Student: The target is the UPF0250 protein SAMN02949497_4546 from Gammaproteobacteria.

Target sequence: MSHASPLQFPCEFPIKAFGLDNGGFTQLVAEIARRHAPGLDDEAVTSRPSKGGKYLSVTLLIQAENQAQLDAIYRDLSACAEVVMAL

Starting nanobody: EVQLLESGGGEVQPGGSLRLSCAASGFTSSFLAEHWYRQAPGKQREWVSTIFIDGDTYYASSVKGRFTISRDNAKNTLYLQMSSLRAEDTAVYYCAKGTGRRPPSIGDLYWGQGTLVTVKP

A model of the two together, with the target as the first chain:
Amino acid sequence: MSHASPLQFPCEFPIKAFGLDNGGFTQLVAEIARRHAPGLDDEAVTSRPSKGGKYLSVTLLIQAENQAQLDAIYRDLSACAEVVMAL
Amino acid sequence: EVQLLESGGGEVQPGGSLRLSCAASGFTSSFLAEHWYRQAPGKQREWVSTIFIDGDTYYASSVKGRFTISRDNAKNTLYLQMSSLRAEDTAVYYCAKGTGRRPPSIGDLYWGQGTLVTVKP
Repeated sequence: MSHASPLQFPCEFPIKAFGLDNGGFTQLVAEIARRHAPGLDDEAVTSRPSKGGKYLSVTLLIQAENQAQLDAIYRDLSACAEVVMAL
Repeated sequence: EVQLLESGGGEVQPGGSLRLSCAASGFTSSFLAEHWYRQAPGKQREWVSTIFIDGDTYYASSVKGRFTISRDNAKNTLYLQMSSLRAEDTAVYYCAKGTGRRPPSIGDLYWGQGTLVTVKP
């Protein structure tokens, strides 16, 4: 299939980011997402220690309006030094 | 080459249950995220549920409480247990799985061919 999005928008979409917790990682991830999804409420942000214990796992349930919005969140997470991995 | 094969679809009465399976082959490492999507007639695909490599599960609001995603690592198989089925759940259900460490767009997932679920009146 070409590069067109298969998703029907608007839609719910989960994004997970891993990083070392320096006391502000959850807030940093949420801030990055809010640059592109300013309506992201606090209830849509979940964080917990990863099973290995080294990282914090932050999950964002995005109310996505289009593919460009999701791509922009992923791009900014990838550019963020504190984010080890985004899924 | 990675291949995903869904099964378990069929016709069911409202309130009924089905279990969908998605077997993966041709892949040598773990998927980082595994998803179910569905496509109703005349619509594009809608996200249904995700299980991440760390075991966390998430559900679309339309199915939360009725559907359960799970995986069997020994069989390399993803499941969707559906209960309390409704007419609006009628759709082709697709599994989709991601392997990249870089943040993937939706377009870099592996997709199955789909399995049809029909909820009859």

All structures and outcomes here come from computation, not experiment.

What does the first trial, D56->Y in the binder's CDR2, do?

Tutor: Predicted affinity increases, and this becomes the current lead. The aspartate forms salt bridges with target K16 and R48, whereas the tyrosine only rests against R48. An aromatic ring can suit arginine's flat end, but the contacts alone don't explain the gain.

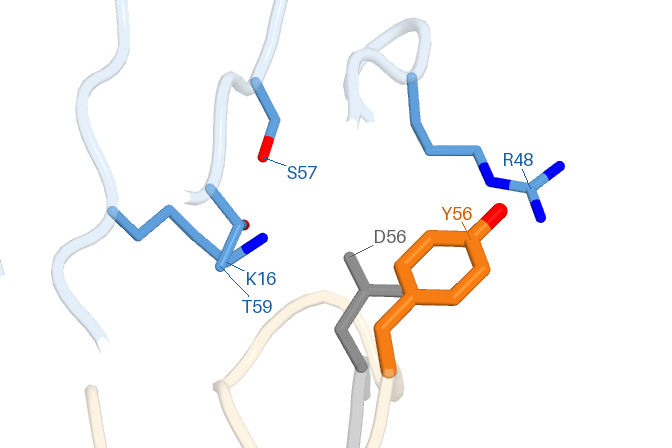
D56->Y, with the old side chain in gray, the new one in orange, and target K16, R48, S57 and T59 in blue. The close-ups each come from a single predicted structure, whose polar contacts are dashed; the text counts only contacts that most of the models share.

Student: What about Y58->E in CDR2 with R102->G in CDR3?

Tutor: The pair is expected to make a weaker binder. Glutamate still touches target T59 but lacks the tyrosine's hydrogen bond to it, while position 102 makes little contact either way. The binder shifts and loses backbone hydrogen bonds with target Q8. Neither swap can be singled out.

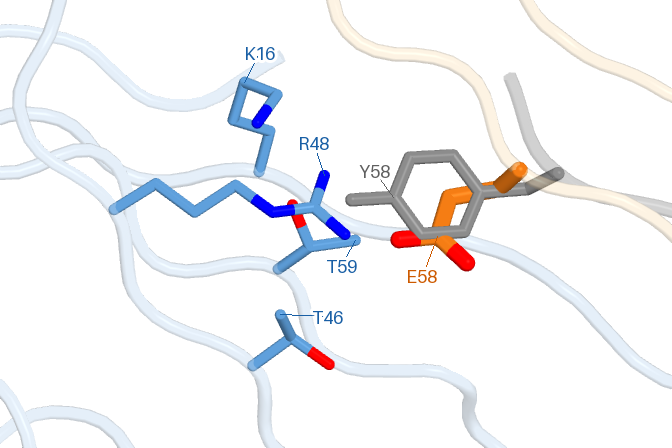
Y58->E beside target K16, T46, R48 and T59.

Student: And F52->Q in CDR2 with P104->W in CDR3?

Tutor: Predicted affinity decreases sharply. In the current lead, F52 lies against target P14, K16 and L87, and P104 against target Y74, A86 and L87. The variant cannot be placed reliably, so lost ring packing, added bulk or both could be responsible.

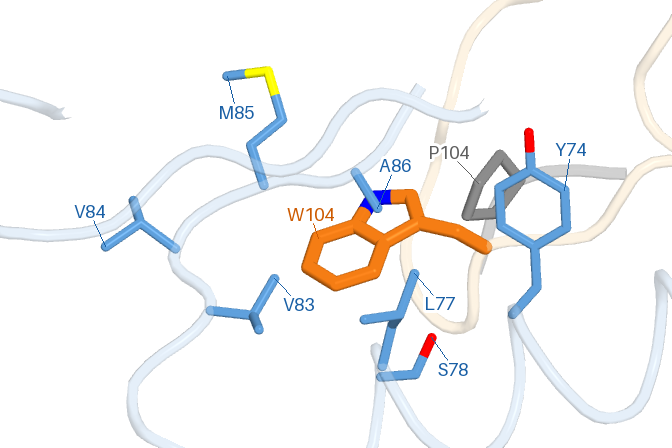
P104->W among target residues including Y74, S78, M85 and A86.

Student: Suppose F52->R comes with Y56->L.

Tutor: That is expected to be a much weaker binder. It removes two aromatic rings, one beside target K16 and one on target R48, and brings a positive charge toward that basic patch. With no dependable model of the complex, each swap's share is unknown.

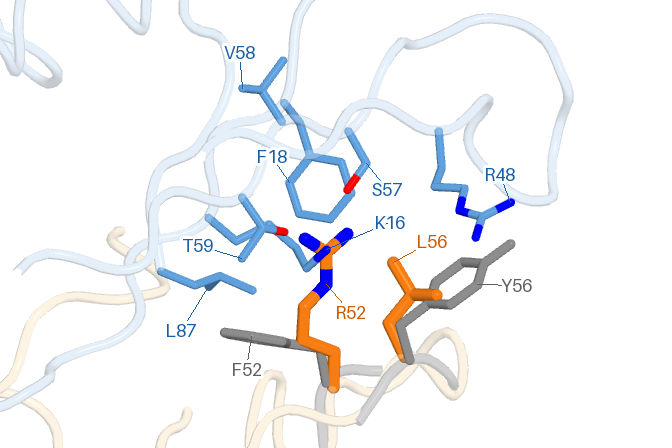
F52->R and Y56->L laid onto the earlier design's pose, near target K16, F18, R48, T59 and L87.

Student: How does F52->D fare alone?

Tutor: Predicted affinity falls steeply. Aspartate forms a salt bridge with target K16 but gives up the packing on P14 and L87. Meanwhile, binder D54 loses its own bridge to K16 and its hydrogen bond to target S57. A new charge pair apparently cannot replace the ring's nonpolar surface.

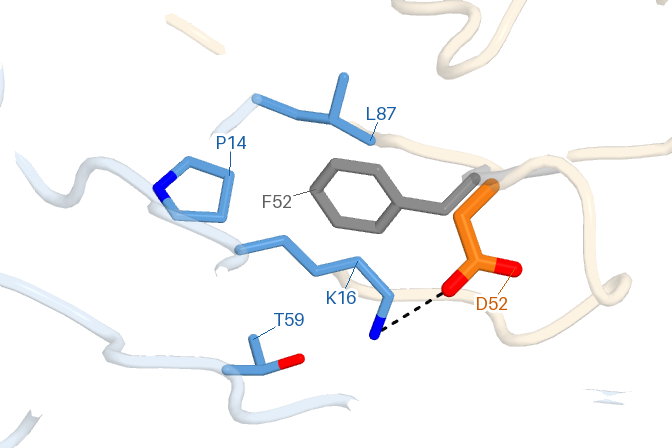
F52->D with target P14, K16, T59 and L87.

Student: What happens with Y56->R?

Tutor: A far weaker binder is expected. The arginine still touches target R48 and hydrogen bonds to the backbone of target P49, but two positive charges now sit close together. Their repulsion may be why the binder shifts, with its framework residue Q44 losing hold of target P6 and Q8.

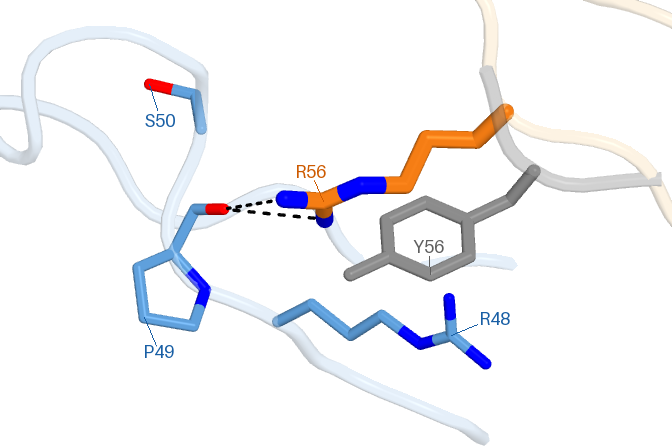
Y56->R beside target R48, P49 and S50.

Student: And R101->K, in CDR3?

Tutor: Predicted affinity is essentially unchanged, so the swap is not kept. The arginine only grazes target A86, and the lysine finds no lasting partner, so little seems to be at stake.

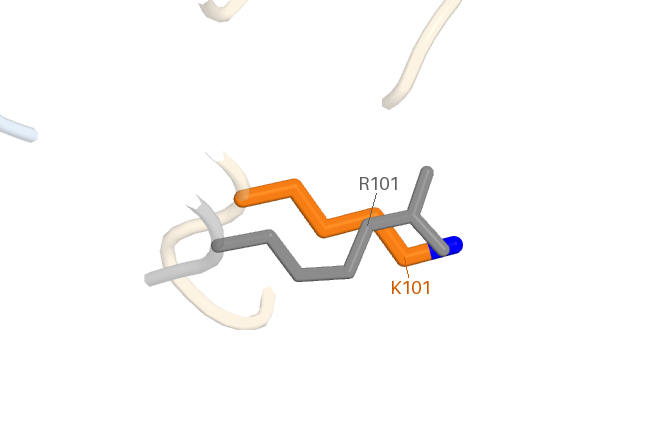
R101->K, with no target residue close enough to draw.

Student: What does G107->E do in the same loop?

Tutor: It leaves predicted affinity about level, and the current lead stays. Glycine just brushes target H3, and glutamate makes no stable contact, so its charge probably sits in solvent.

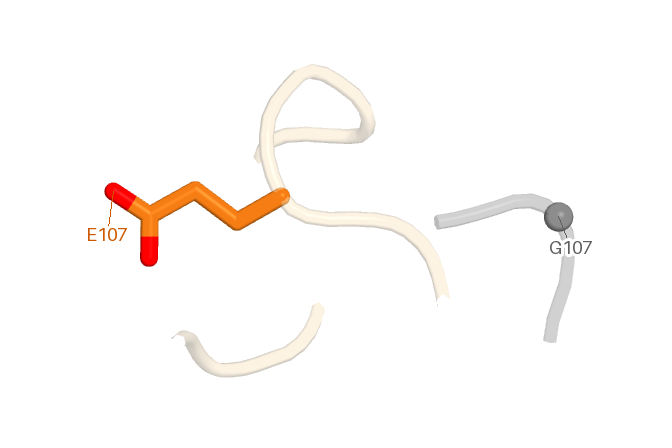
G107->E, with the old binder laid onto the new pose and no target residue within drawing range.

Student: How about Y56->K?

Tutor: There is a large decrease in predicted affinity. Lysine lies against target R48, as the tyrosine does, but brings a like charge with it. With both arginine and lysine faring badly here, repulsion is the likely cause.

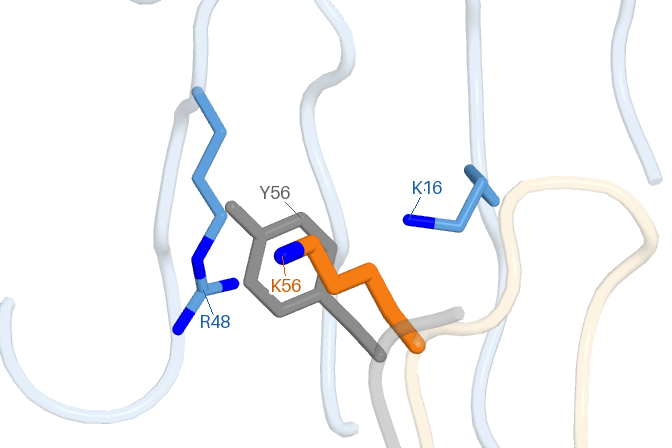
Y56->K near target K16 and R48.

Student: What comes of P104->D?

Tutor: This variant is expected to be a weaker binder. Proline's packing on target Y74, A86 and L87 gives way to glancing contacts with target D71, Y74 and R75. The binder moves, rearranging its hydrogen bonds to target Q8. A carboxylate probably suits this largely nonpolar spot poorly.

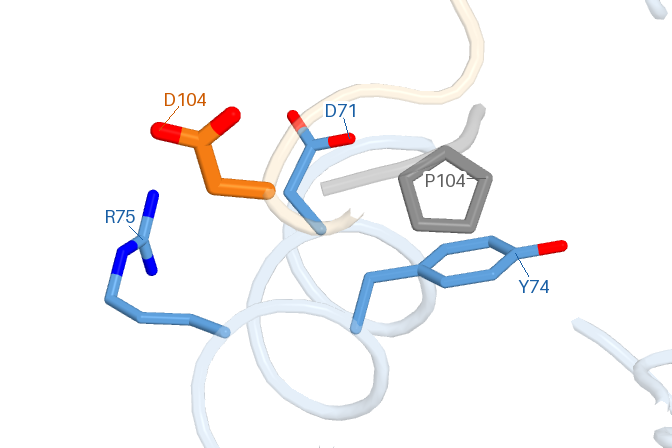
P104->D near target D71, Y74 and R75, with the old binder laid onto the new pose.

Student: And F52->L?

Tutor: Predicted affinity drops a long way, and no trustworthy binding arrangement emerges. Leucine is nonpolar but smaller than phenylalanine and not flat. This suggests that the surface formed by target P14, K16 and L87 needs the ring's shape as well as its hydrophobicity.

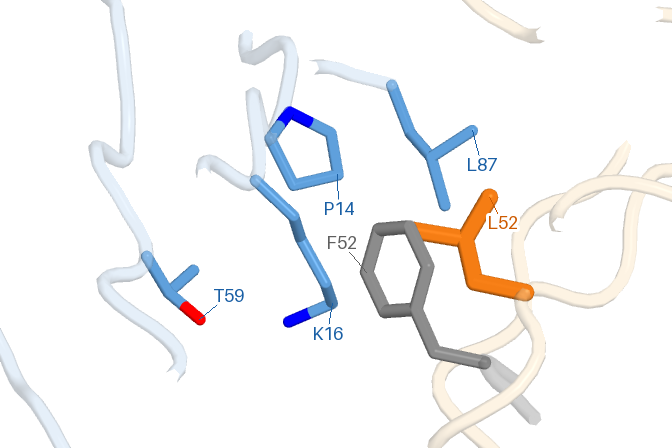
F52->L with target P14, K16, T59 and L87.

Student: What is the result of Y58->P?

Tutor: It is expected to be a stronger binder and becomes the current lead, carrying Y56 along. The tyrosine's hydrogen bond and packing with target T59 disappear, and proline only skims target P14. Its neighbours gain, however: binder Y56 now packs against and hydrogen bonds to target T46, and binder D54 picks up a salt bridge with target R48. The smaller, more rigid residue may let CDR2 settle more favorably.

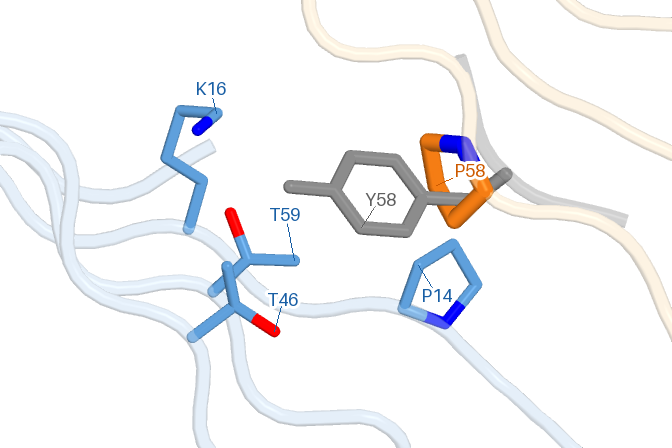
Y58->P beside target P14, K16, T46 and T59.

Student: What about D54->S, also in CDR2?

Tutor: Predicted affinity decreases greatly. The aspartate pairs with target K16 and R48 and hydrogen bonds to target S57, while the serine variant has no reliably modelled position on the target. A short, neutral side chain cannot make those salt bridges, which plausibly accounts for the loss.

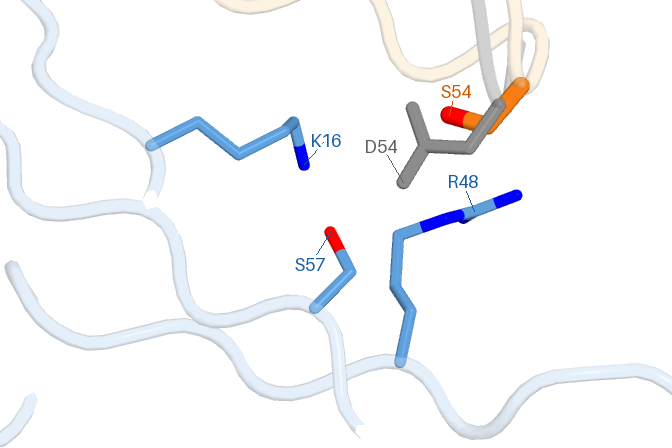
D54->S laid onto the earlier design's pose, with target K16, R48 and S57.

Student: How does P104->G turn out?

Tutor: Predicted affinity holds roughly steady, and the proline stays. Its packing on target Y74 and L87 dwindles to a faint touch on Y74 with glycine. That packing thus looks dispensable, and the earlier trouble with aspartate more likely comes from what it adds.

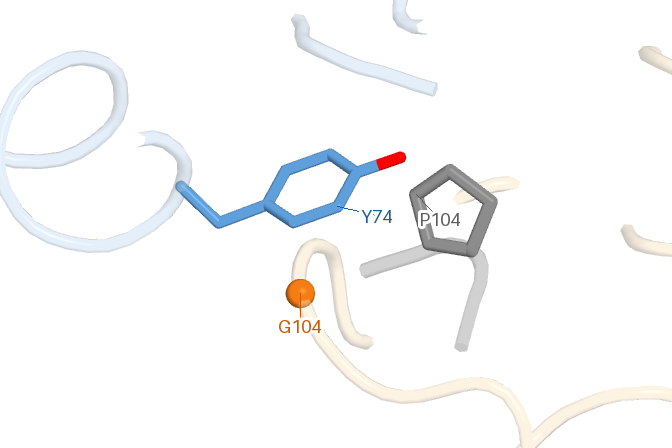
P104->G beside target Y74, with the old binder laid onto the new pose.

Student: And F52->N?

Tutor: The prediction is a much weaker binder, with no well-defined way of sitting on the target. A small polar amide presumably cannot cover target P14, K16 and L87 as the phenyl ring does.

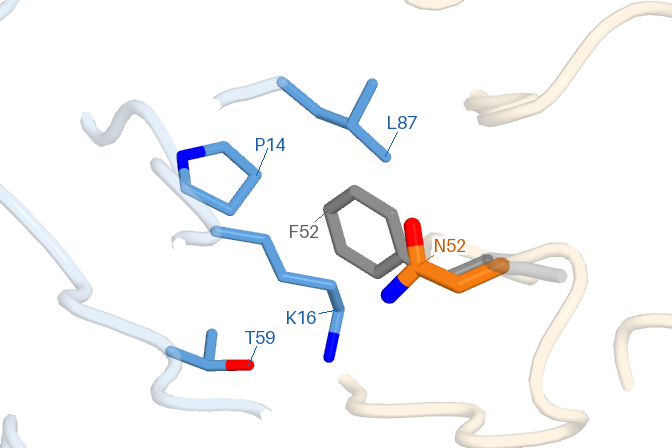
F52->N with target P14, K16, T59 and L87.

Student: What happens when Y56->D is combined with R101->K?

Tutor: Predicted affinity increases, and both swaps enter the current lead. Position 56 trades the tyrosine's contacts with target T46 for salt bridges to target K16 and R48 and a hydrogen bond to T59, although binder D54 loses its bridge to R48. Binder K101 rests on target M85, where the arginine has no steady contact.

R101->K makes little difference on its own in an earlier lead, which hints that the aspartate matters, perhaps because proline now occupies position 58. Neither swap is isolated in this background, though, so the credit remains uncertain.

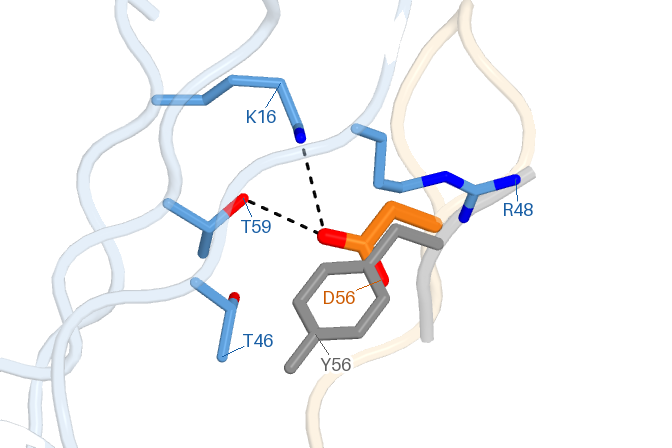
Y56->D with target K16, T46, R48 and T59.

Student: Which design is best overall?

Tutor: That one, which is expected to be a far stronger binder than the start. Since position 56 returns to aspartate, its only net swaps are Y58->P and R101->K.

Final sequence: EVQLLESGGGEVQPGGSLRLSCAASGFTSSFLAEHWYRQAPGKQREWVSTIFIDGDTPYASSVKGRFTISRDNAKNTLYLQMSSLRAEDTAVYYCAKGTGKRPPSIGDLYWGQGTLVTVKP

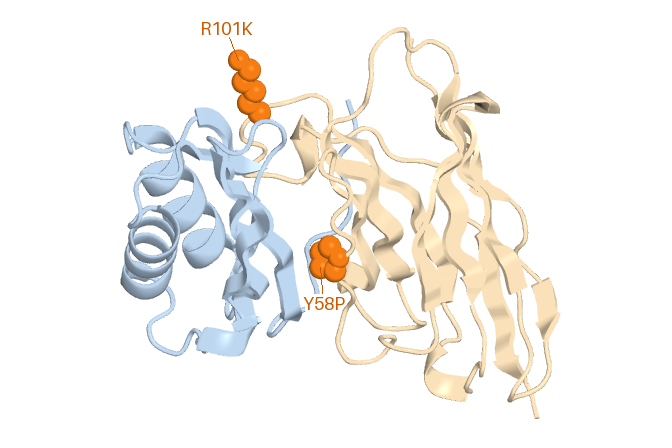
The whole final complex, with the target in pale blue, the binder in pale orange, and the side chains from Y58->P and R101->K as orange spheres.

Student: So what does this target want from a binder?

Tutor: The predictions put most weight on CDR2. They favor phenylalanine at 52, against target P14, K16 and L87, and aspartate at 54, facing target K16 and S57. At 56, beside target R48, they accept tyrosine or aspartate, with the preference apparently depending on the surrounding residues. At 58 they favor proline, though it makes little contact itself.

The binder's framework adds modelled contacts that no swap tests: Q44 and R45 hold the target's N-terminal loop, and W47 covers target E12, P14 and L61. CDR3 looks more forgiving, tolerating lysine at 101, glycine at 104 and glutamate at 107.

The predictions argue against replacing the ring at 52, even with leucine, against removing the charge at 54, and against placing a positive charge at 56 or an aspartate at 104.